# Fitting a nanobody to the helical face of a DUF1871 protein

A helical surface that mixes methionines and tyrosines with acidic and basic side chains poses a double problem. A binder has to cover the greasy groups while leaving nearby charges either paired or in water. The target here, a DUF1871 domain-containing protein from Sphingomonadaceae, presents such a surface to a 124-residue nanobody.

Target sequence: MSEDTSLQMVRIVLHWAWDPIGVRGVEEAADEYDMYAPQVLKMLKANTPAEQIAGYLTSVVRDRMELPVQPDRDNDVSRMLQQLIVTSQ

Starting nanobody: EVQVVESGGGLVQPGGSLRLSCAASGFALSDGDIDIAWYRQAPGNQHERVAIIMSDGRTKYRDSVKGRFTISRDNAKNTGYLQMNSLKSEDTAVYYCATEFFDLSNTGELISYWGQGTQVTVSS

Predicted complex (target, then binder):
Amino acid sequence: MSEDTSLQMVRIVLHWAWDPIGVRGVEEAADEYDMYAPQVLKMLKANTPAEQIAGYLTSVVRDRMELPVQPDRDNDVSRMLQQLIVTSQ
Amino acid sequence: EVQVVESGGGLVQPGGSLRLSCAASGFALSDGDIDIAWYRQAPGNQHERVAIIMSDGRTKYRDSVKGRFTISRDNAKNTGYLQMNSLKSEDTAVYYCATEFFDLSNTGELISYWGQGTQVTVSS
Repeated sequence: MSEDTSLQMVRIVLHWAWDPIGVRGVEEAADEYDMYAPQVLKMLKANTPAEQIAGYLTSVVRDRMELPVQPDRDNDVSRMLQQLIVTSQ
Repeated sequence: EVQVVESGGGLVQPGGSLRLSCAASGFALSDGDIDIAWYRQAPGNQHERVAIIMSDGRTKYRDSVKGRFTISRDNAKNTGYLQMNSLKSEDTAVYYCATEFFDLSNTGELISYWGQGTQVTVSS
């Protein structure tokens, strides 16, 4: 899978599956989480364990978005990302 | 030693402009995925992030400052900037610069180095 395709898939998962703010389907907010996608892709390419990817997502929710954390969602999204995003070896 | 130092604050009239600087020392902004964020705190309020610029140059702004504030970075000078235009009285606050990165070798926690703050006062 190309890097650009992988990045787009990460953006889609963050918007539709993760969405801690609750903006899915809002056109004006379609790019709300795009700034986190490159870092998530980097972690996926480095074979980062799902729990550490989830830790990053939880830290973003707590420290960047200032929202209550939902660790179960962040764990589920991290495992989804690992299953859907094919990295070249 | 790791330090972050803000400068450029001051007293300005409504509609005026200020440019804040955020000088980092003890580490290089180019040495990883280090983000620069500007926060502000008015008396009696919680900190709020007004702008962030990621290591890849992507930016995000609080709605109340969009179109008036511009964040930038110059990794060669190890410095971040916040250009504040069309200032309003509600922008009065202590402004803090934070350099932020995620500890990817552990739980992915956010690590932040904060400055001591610079006062911005918008008053006629």

All structures and outcomes come from computation, not from experiment. Residues are numbered sequentially along each chain rather than by an antibody scheme. Every edit is made to the nanobody, and each trial is compared with the working design, the best variant up to that point.

## 1. Positions 35 and 108

Asp35→Tyr + Gly108→Ser weakens predicted binding. An acid in CDR1 becomes an aromatic ring, and a flexible CDR3 glycine gains a small polar side chain. Neither this variant nor the start can be placed reliably on the target, so contacts offer no explanation. The start remains the working design.

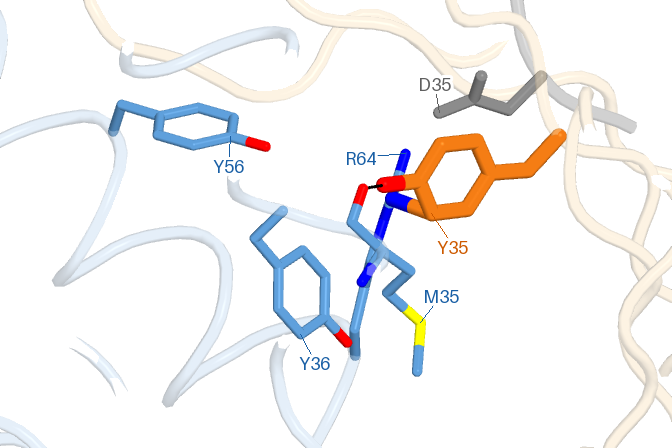
Asp35→Tyr with target Met35, Tyr36, Tyr56 and Arg64, showing the old side chain in gray, the new one in orange and target residues in blue. Here and below, any dashes link polar atoms that lie close in one sampled model; a bond that most other predictions lack is treated as absent in the text.

## 2. Position 108

Gly108→Asp is evaluated for its effect on binding, and the computed call is unfavorable. The binding mode stays uncertain. Glycine allows backbone angles that other residues resist, so the loop may need that freedom here, and Gly108 stays.

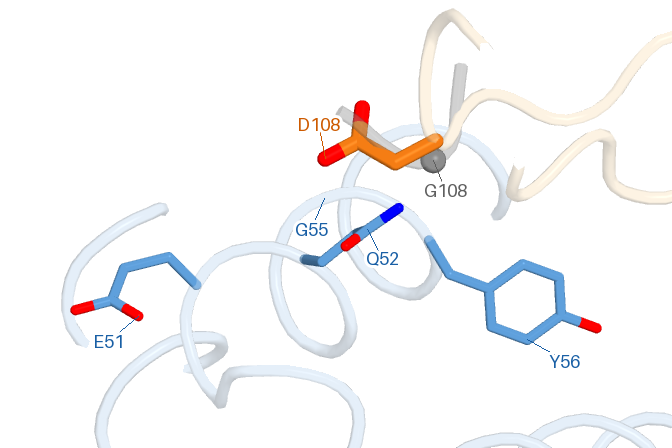
Gly108→Asp with target Glu51, Gln52, Gly55 and Tyr56.

## 3. Positions 35 and 110

With Asp35→Trp + Leu110→Thr, the nanobody is predicted to bind about as well as the working design. Both edits may matter little, or they may offset each other, and there are no dependable contacts to settle the question. Neither is kept.

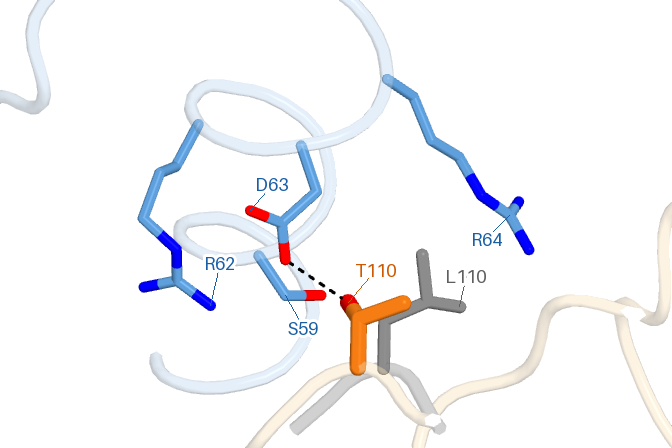
Leu110→Thr with target Ser59, Arg62, Asp63 and Arg64.

## 4. Positions 52 and 110

The expected consequence of Ile52→Leu + Leu110→Asp is weakened binding. The first edit moves a methyl branch in CDR2, while the second puts a charge in place of a hydrocarbon in CDR3. The latter is chemically more drastic, but the complex is too uncertain to assign blame. Both are dropped.

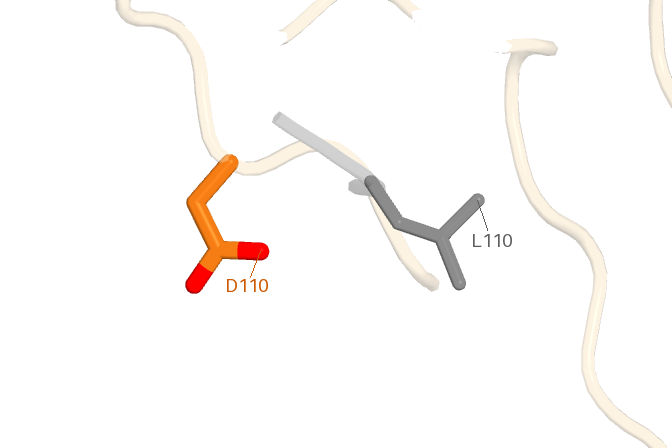
Leu110→Asp, with the old binder laid onto the new pose and no target residue near enough to draw.

## 5. Positions 54 and 104

Met54→Gly + Leu104→Tyr makes a worse predicted binder. CDR2 loses a hydrophobic side chain, and CDR3 gains a bulkier, more polar one. No trustworthy arrangement emerges to show which matters, and the working design is unchanged.

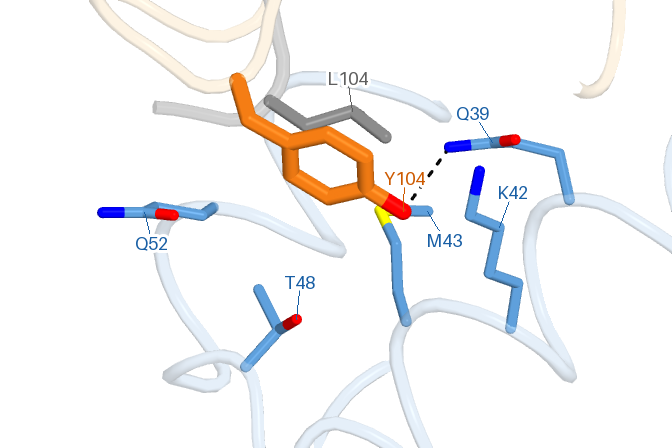
Leu104→Tyr with target Gln39, Lys42, Met43, Thr48 and Gln52.

## 6. Positions 108 and 110

After Gly108→Ala + Leu110→Ile, computed affinity worsens. These are modest edits, adding one methyl group and shifting another. The result fits a need for glycine at 108, although the second edit and the unsettled binding mode leave that an inference. The pair is set aside.

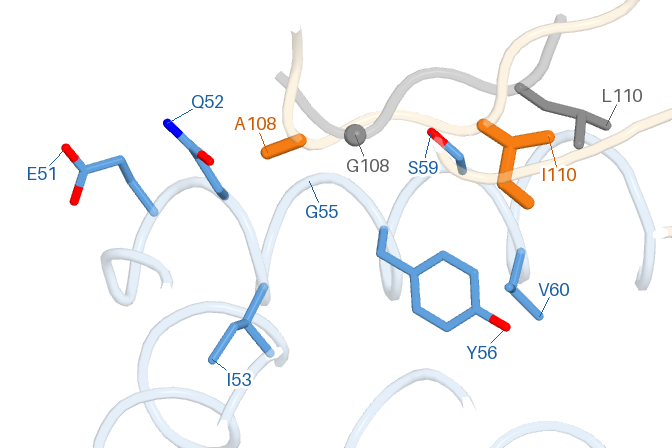
Gly108→Ala + Leu110→Ile with target residues including Gln52, Gly55, Tyr56, Ser59 and Val60.

## 7. Positions 35 and 58

Asp35→Glu + Arg58→Glu weakens modelled binding. One edit lengthens an acid and the other reverses a charge in CDR2. A more negative nanobody might suit the target's acidic residues poorly, but no reliable contacts confirm this. Neither edit goes forward.

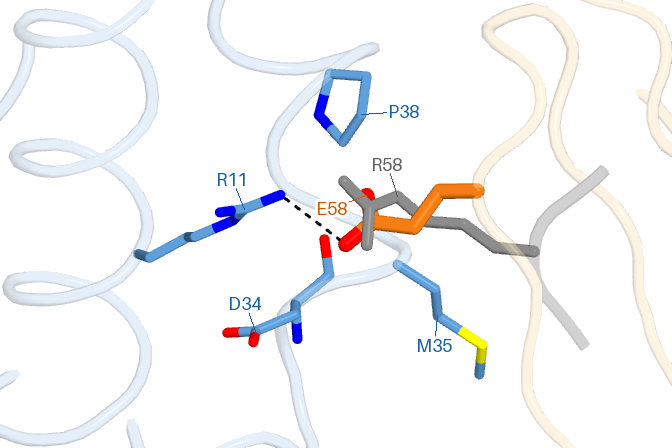
Arg58→Glu with target Arg11, Asp34, Met35 and Pro38.

## 8. Positions 33 and 102

For Asp33→Pro + Phe102→His, the predicted effect on binding is unfavorable. Proline constrains the CDR1 backbone, and histidine gives CDR3 a smaller, more polar ring. With the nanobody's placement still in doubt, either could be responsible, and both are discarded.

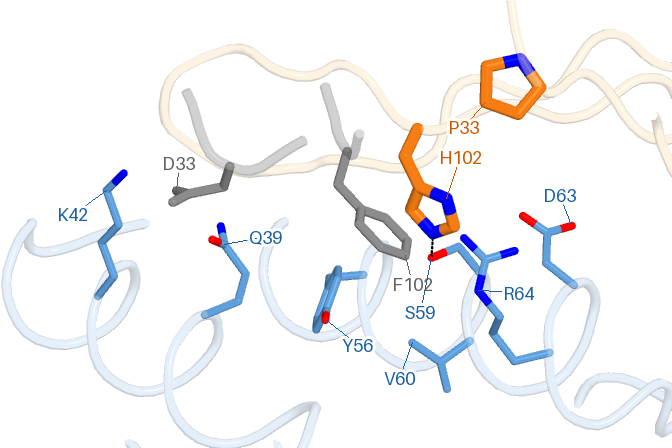
Asp33→Pro + Phe102→His with target residues including Gln39, Tyr56, Ser59, Val60 and Arg64.

## 9. Position 35

With Asp35→Arg, the nanobody is expected to bind more loosely. This single edit suggests that a long, positive side chain suits the position less well than a short acid, though the structure is too uncertain to identify a partner. Asp35 is retained.

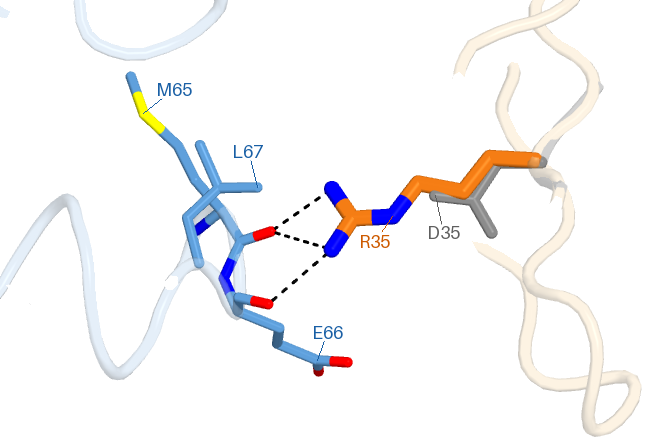
Asp35→Arg, with the old binder laid onto the new pose, beside target Met65, Glu66 and Leu67.

## 10. Positions 107 and 108

The computed consequence of Thr107→Glu + Gly108→Leu is weakened binding. Again there is no dependable interface to inspect. Serine, aspartate, alanine and leucine at 108 have all appeared in poorer variants, which hints that the loop tolerates a side chain badly there. The start is still the working design.

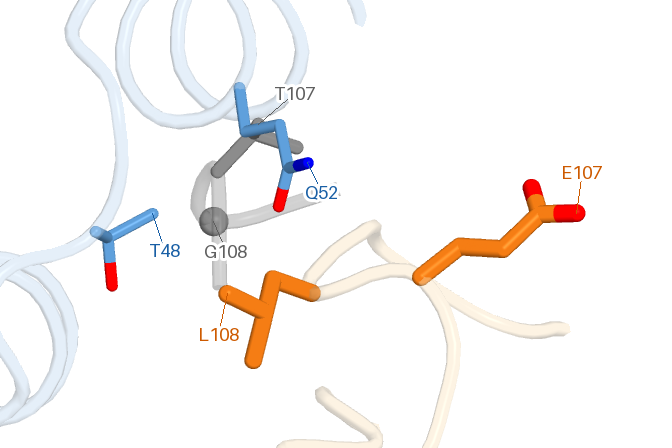
Thr107→Glu + Gly108→Leu, with the old binder laid onto the new pose, beside target Thr48 and Gln52.

## 11. Position 104

Leu104→Ile gives a better predicted binder. The nanobody now settles into a defined position, with Ile104 of CDR3 resting against target Lys42, Met43 and Tyr56. A methionine, an aromatic ring and the carbon stem of a lysine make good surroundings for a hydrocarbon. Isoleucine branches closer to the backbone than leucine, so the gain probably reflects shape or loop conformation. The edit enters the working design.

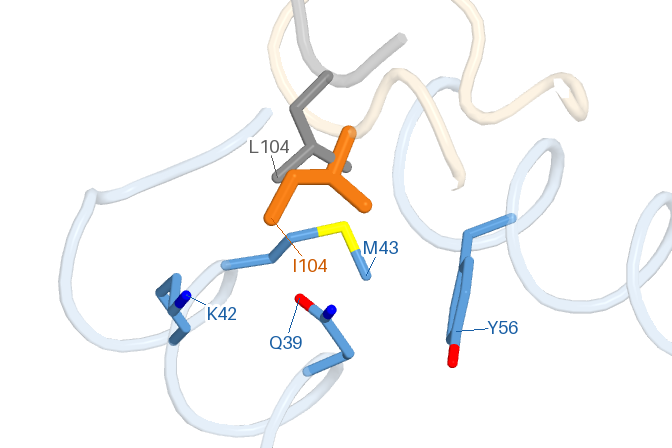
Leu104→Ile with target Gln39, Lys42, Met43 and Tyr56.

## 12. Positions 54 and 105

After Met54→Phe + Ser105→Trp, predicted affinity improves greatly. In CDR2, Met54 meets only target Met35, whereas Phe54 also reaches target Tyr36 and Arg64. In CDR3, Ser105 merely grazes target Gln52, while Trp105 lies against target Lys42, Met43 and Ala46 and hydrogen-bonds to Gln52 through its backbone.

Elsewhere, binder Ile104 gains its own backbone hydrogen bond to target Gln52, and binder Leu110 comes against target Arg64. The two rings plausibly bury nonpolar surface that was poorly covered, though their shares cannot be separated. Both are carried forward.

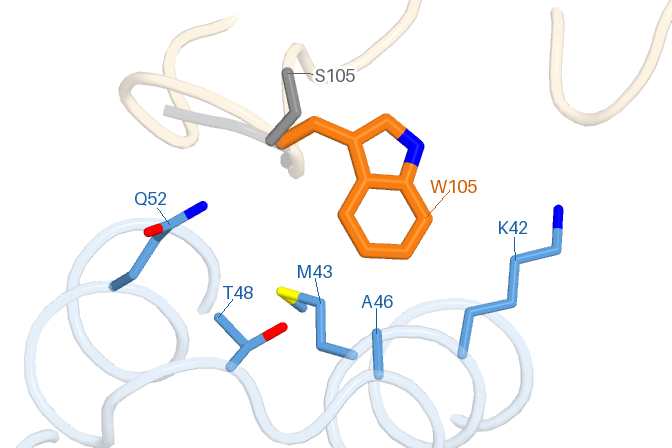
Ser105→Trp with target Lys42, Met43, Ala46, Thr48 and Gln52.

## 13. Positions 104 and 110

Ile104→Ser + Leu110→Arg sharply weakens predicted binding. In the working design, Ile104 nestles among target Gln39, Lys42, Met43 and Tyr56, and Leu110 leans on target Asp63 and Arg64. The variant loses its defined placement altogether. Serine may be too small and polar for the first patch, and arginine may be repelled by target Arg64. Neither is kept.

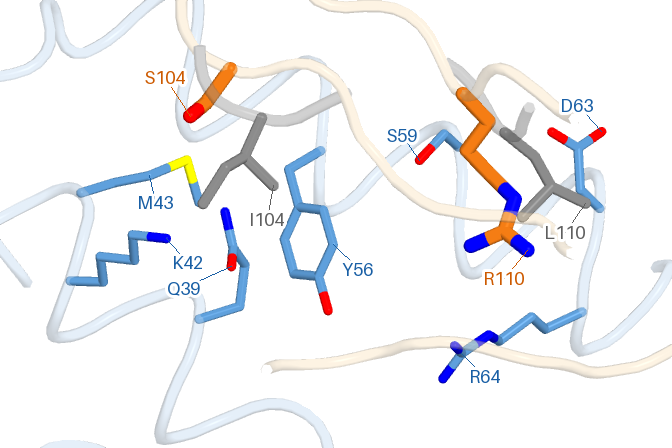
Ile104→Ser + Leu110→Arg with target residues including Lys42, Met43, Tyr56, Asp63 and Arg64.

## 14. Position 110

Leu110→Asp is evaluated alone, and the computed call is strongly unfavorable. The complex can no longer be modelled with confidence. Aspartate removes the nonpolar surface that leucine offers to target Asp63 and Arg64, and it would bring a negative charge close to Asp63, a likely double penalty. Leu110 stays.

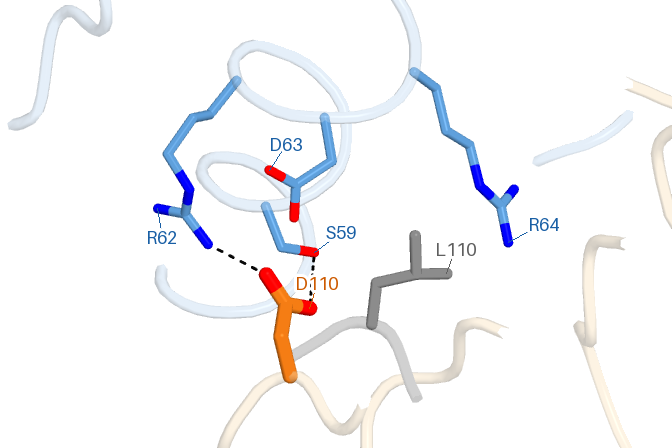
Leu110→Asp with target Ser59, Arg62, Asp63 and Arg64.

## 15. Positions 54 and 109

With Phe54→Pro + Glu109→Lys, the nanobody is predicted to bind far more loosely. Pro54 keeps contact with target Met35 but loses Tyr36 and Arg64. In CDR3, Glu109 forms a salt bridge with target Arg62, despite the like charge of nearby Asp63, whereas Lys109 only brushes those two residues and target Ser59.

Binder Asp33 also parts from target Gln39, and hydrogen bonds vanish from binder Arg49 and Ile104 to target Asp63 and Gln52, respectively. Binder Ile52 gains contact with target Met35, and the Leu110 backbone bonds to target Asp63, apparently too little to compensate. Both edits are rejected.

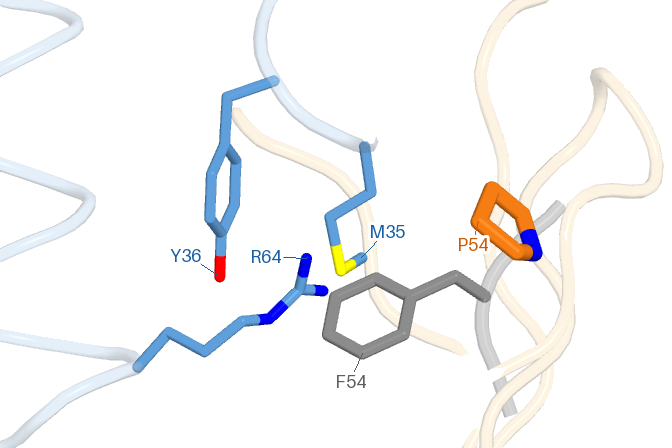
Phe54→Pro with target Met35, Tyr36 and Arg64.

## 16. Positions 55 and 58

The expected consequence of Ser55→Tyr + Arg58→Lys is strengthened binding. In CDR2, Ser55 has no lasting partner, but Tyr55 rests on target Pro38 and hydrogen-bonds to the backbone of target Met35. Lys58 still touches Met35, while giving up arginine's salt bridge to target Asp34 and its hydrogen bond to the target Asp31 backbone. Binder Lys60 gains a hydrogen bond to the backbone of target Glu32.

Aromatic rings pair well with proline, so tyrosine may outweigh the losses, but neither edit is tested alone. Both join the working design.

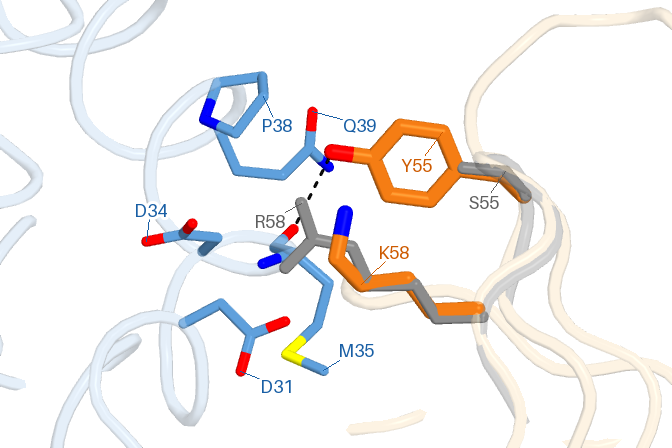
Ser55→Tyr + Arg58→Lys with target Asp31, Asp34, Met35, Pro38 and Gln39.

## 17. Positions 58 and 105

Lys58→Phe + Trp105→Leu makes a much worse predicted binder. Phe58 touches target Asp34 as well as Met35, but offers the acid no countercharge. Leu105 only skims target Met43, Ala46, Thr48 and Gln52, suggesting that it cannot fill the space tryptophan covers. The backbone bonds from binder positions 104 and 105 to Gln52 disappear, and binder Tyr55 loses its hold on target Met35 and Pro38. The working design stands.

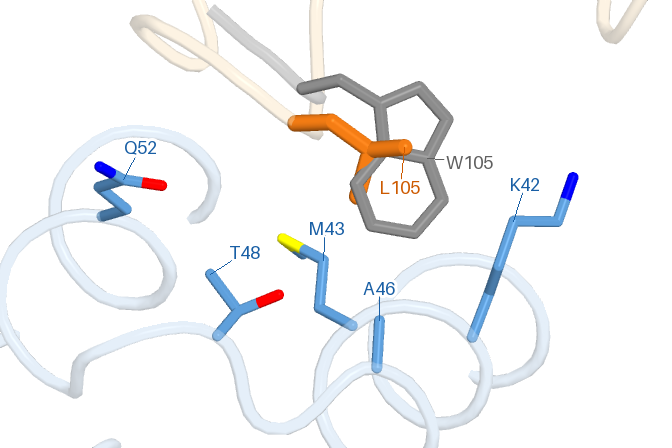
Trp105→Leu with target Lys42, Met43, Ala46, Thr48 and Gln52.

## 18. Positions 106 and 110

After Asn106→His + Leu110→Tyr, computed affinity falls steeply. Beforehand, Asn106 makes only glancing contact with target Gln52, while Leu110 sits against target Asp63 and Arg64. Afterward, no reliable binding mode remains. Tyrosine may be too bulky for leucine's place, although histidine could contribute. Both are dropped.

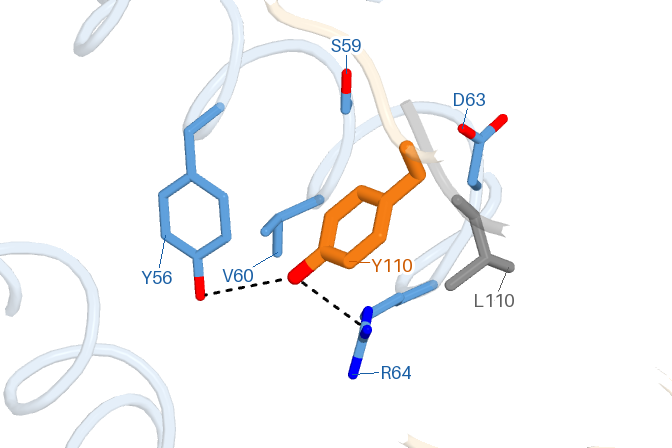
Leu110→Tyr with target Tyr56, Ser59, Val60, Asp63 and Arg64.

## 19. Position 106

Asn106→Ser has essentially no effect on predicted binding. Either small polar side chain just grazes target Gln52, as expected of a peripheral position. Binder Glu100 gains packing against target Arg64 without clear benefit, and the edit is not adopted.

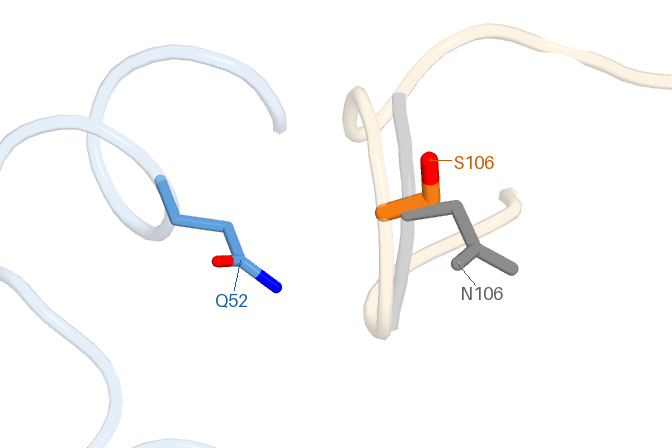
Asn106→Ser with target Gln52.

## What this target wants from a binder

The best design overall comes from trial 16 and carries Met54→Phe + Ser55→Tyr + Arg58→Lys + Leu104→Ile + Ser105→Trp. It is predicted to bind far better than the start, with a confidently modelled interface.

Final nanobody: EVQVVESGGGLVQPGGSLRLSCAASGFALSDGDIDIAWYRQAPGNQHERVAIIFYDGKTKYRDSVKGRFTISRDNAKNTGYLQMNSLKSEDTAVYYCATEFFDIWNTGELISYWGQGTQVTVSS

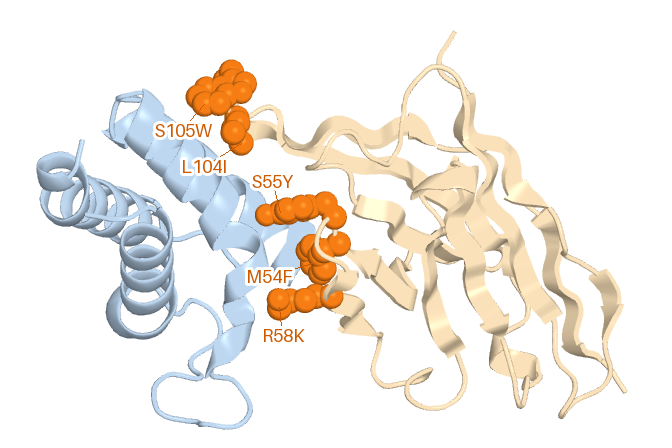
The whole final complex, with the target pale blue, the binder pale orange and side chains that differ from the start as orange spheres.

The predictions favor hydrophobic and aromatic coverage from two loops. In CDR3, branched Ile104 and broad Trp105 cover the patch around target Lys42 and Met43 while their backbones bond to target Gln52. Binder Phe102 covers target Tyr56 and Val60, and Leu110 lies against target Asp63 and Arg64. In CDR2, the rings of Phe54 and Tyr55 together span target Met35, Tyr36 and Pro38, with binder Lys58 alongside.

Complementary charges accompany this packing in the model. Binder Asp35 and Glu100 both pair with target Arg64, and binder Lys60 pairs with target Glu32. Framework Arg49 bonds to the target backbone despite lying near the like charge of Arg64.

The predictions also favor keeping glycine at 108, whose backbone bonds to target Ser59, while position 106 accepts asparagine or serine. Single edits argue against arginine at 35 and aspartate at 108 or 110. Paired edits warn, less directly, against shrinking the side chains at 54, 104 or 105, reversing the charge at 109, or putting arginine or tyrosine at 110.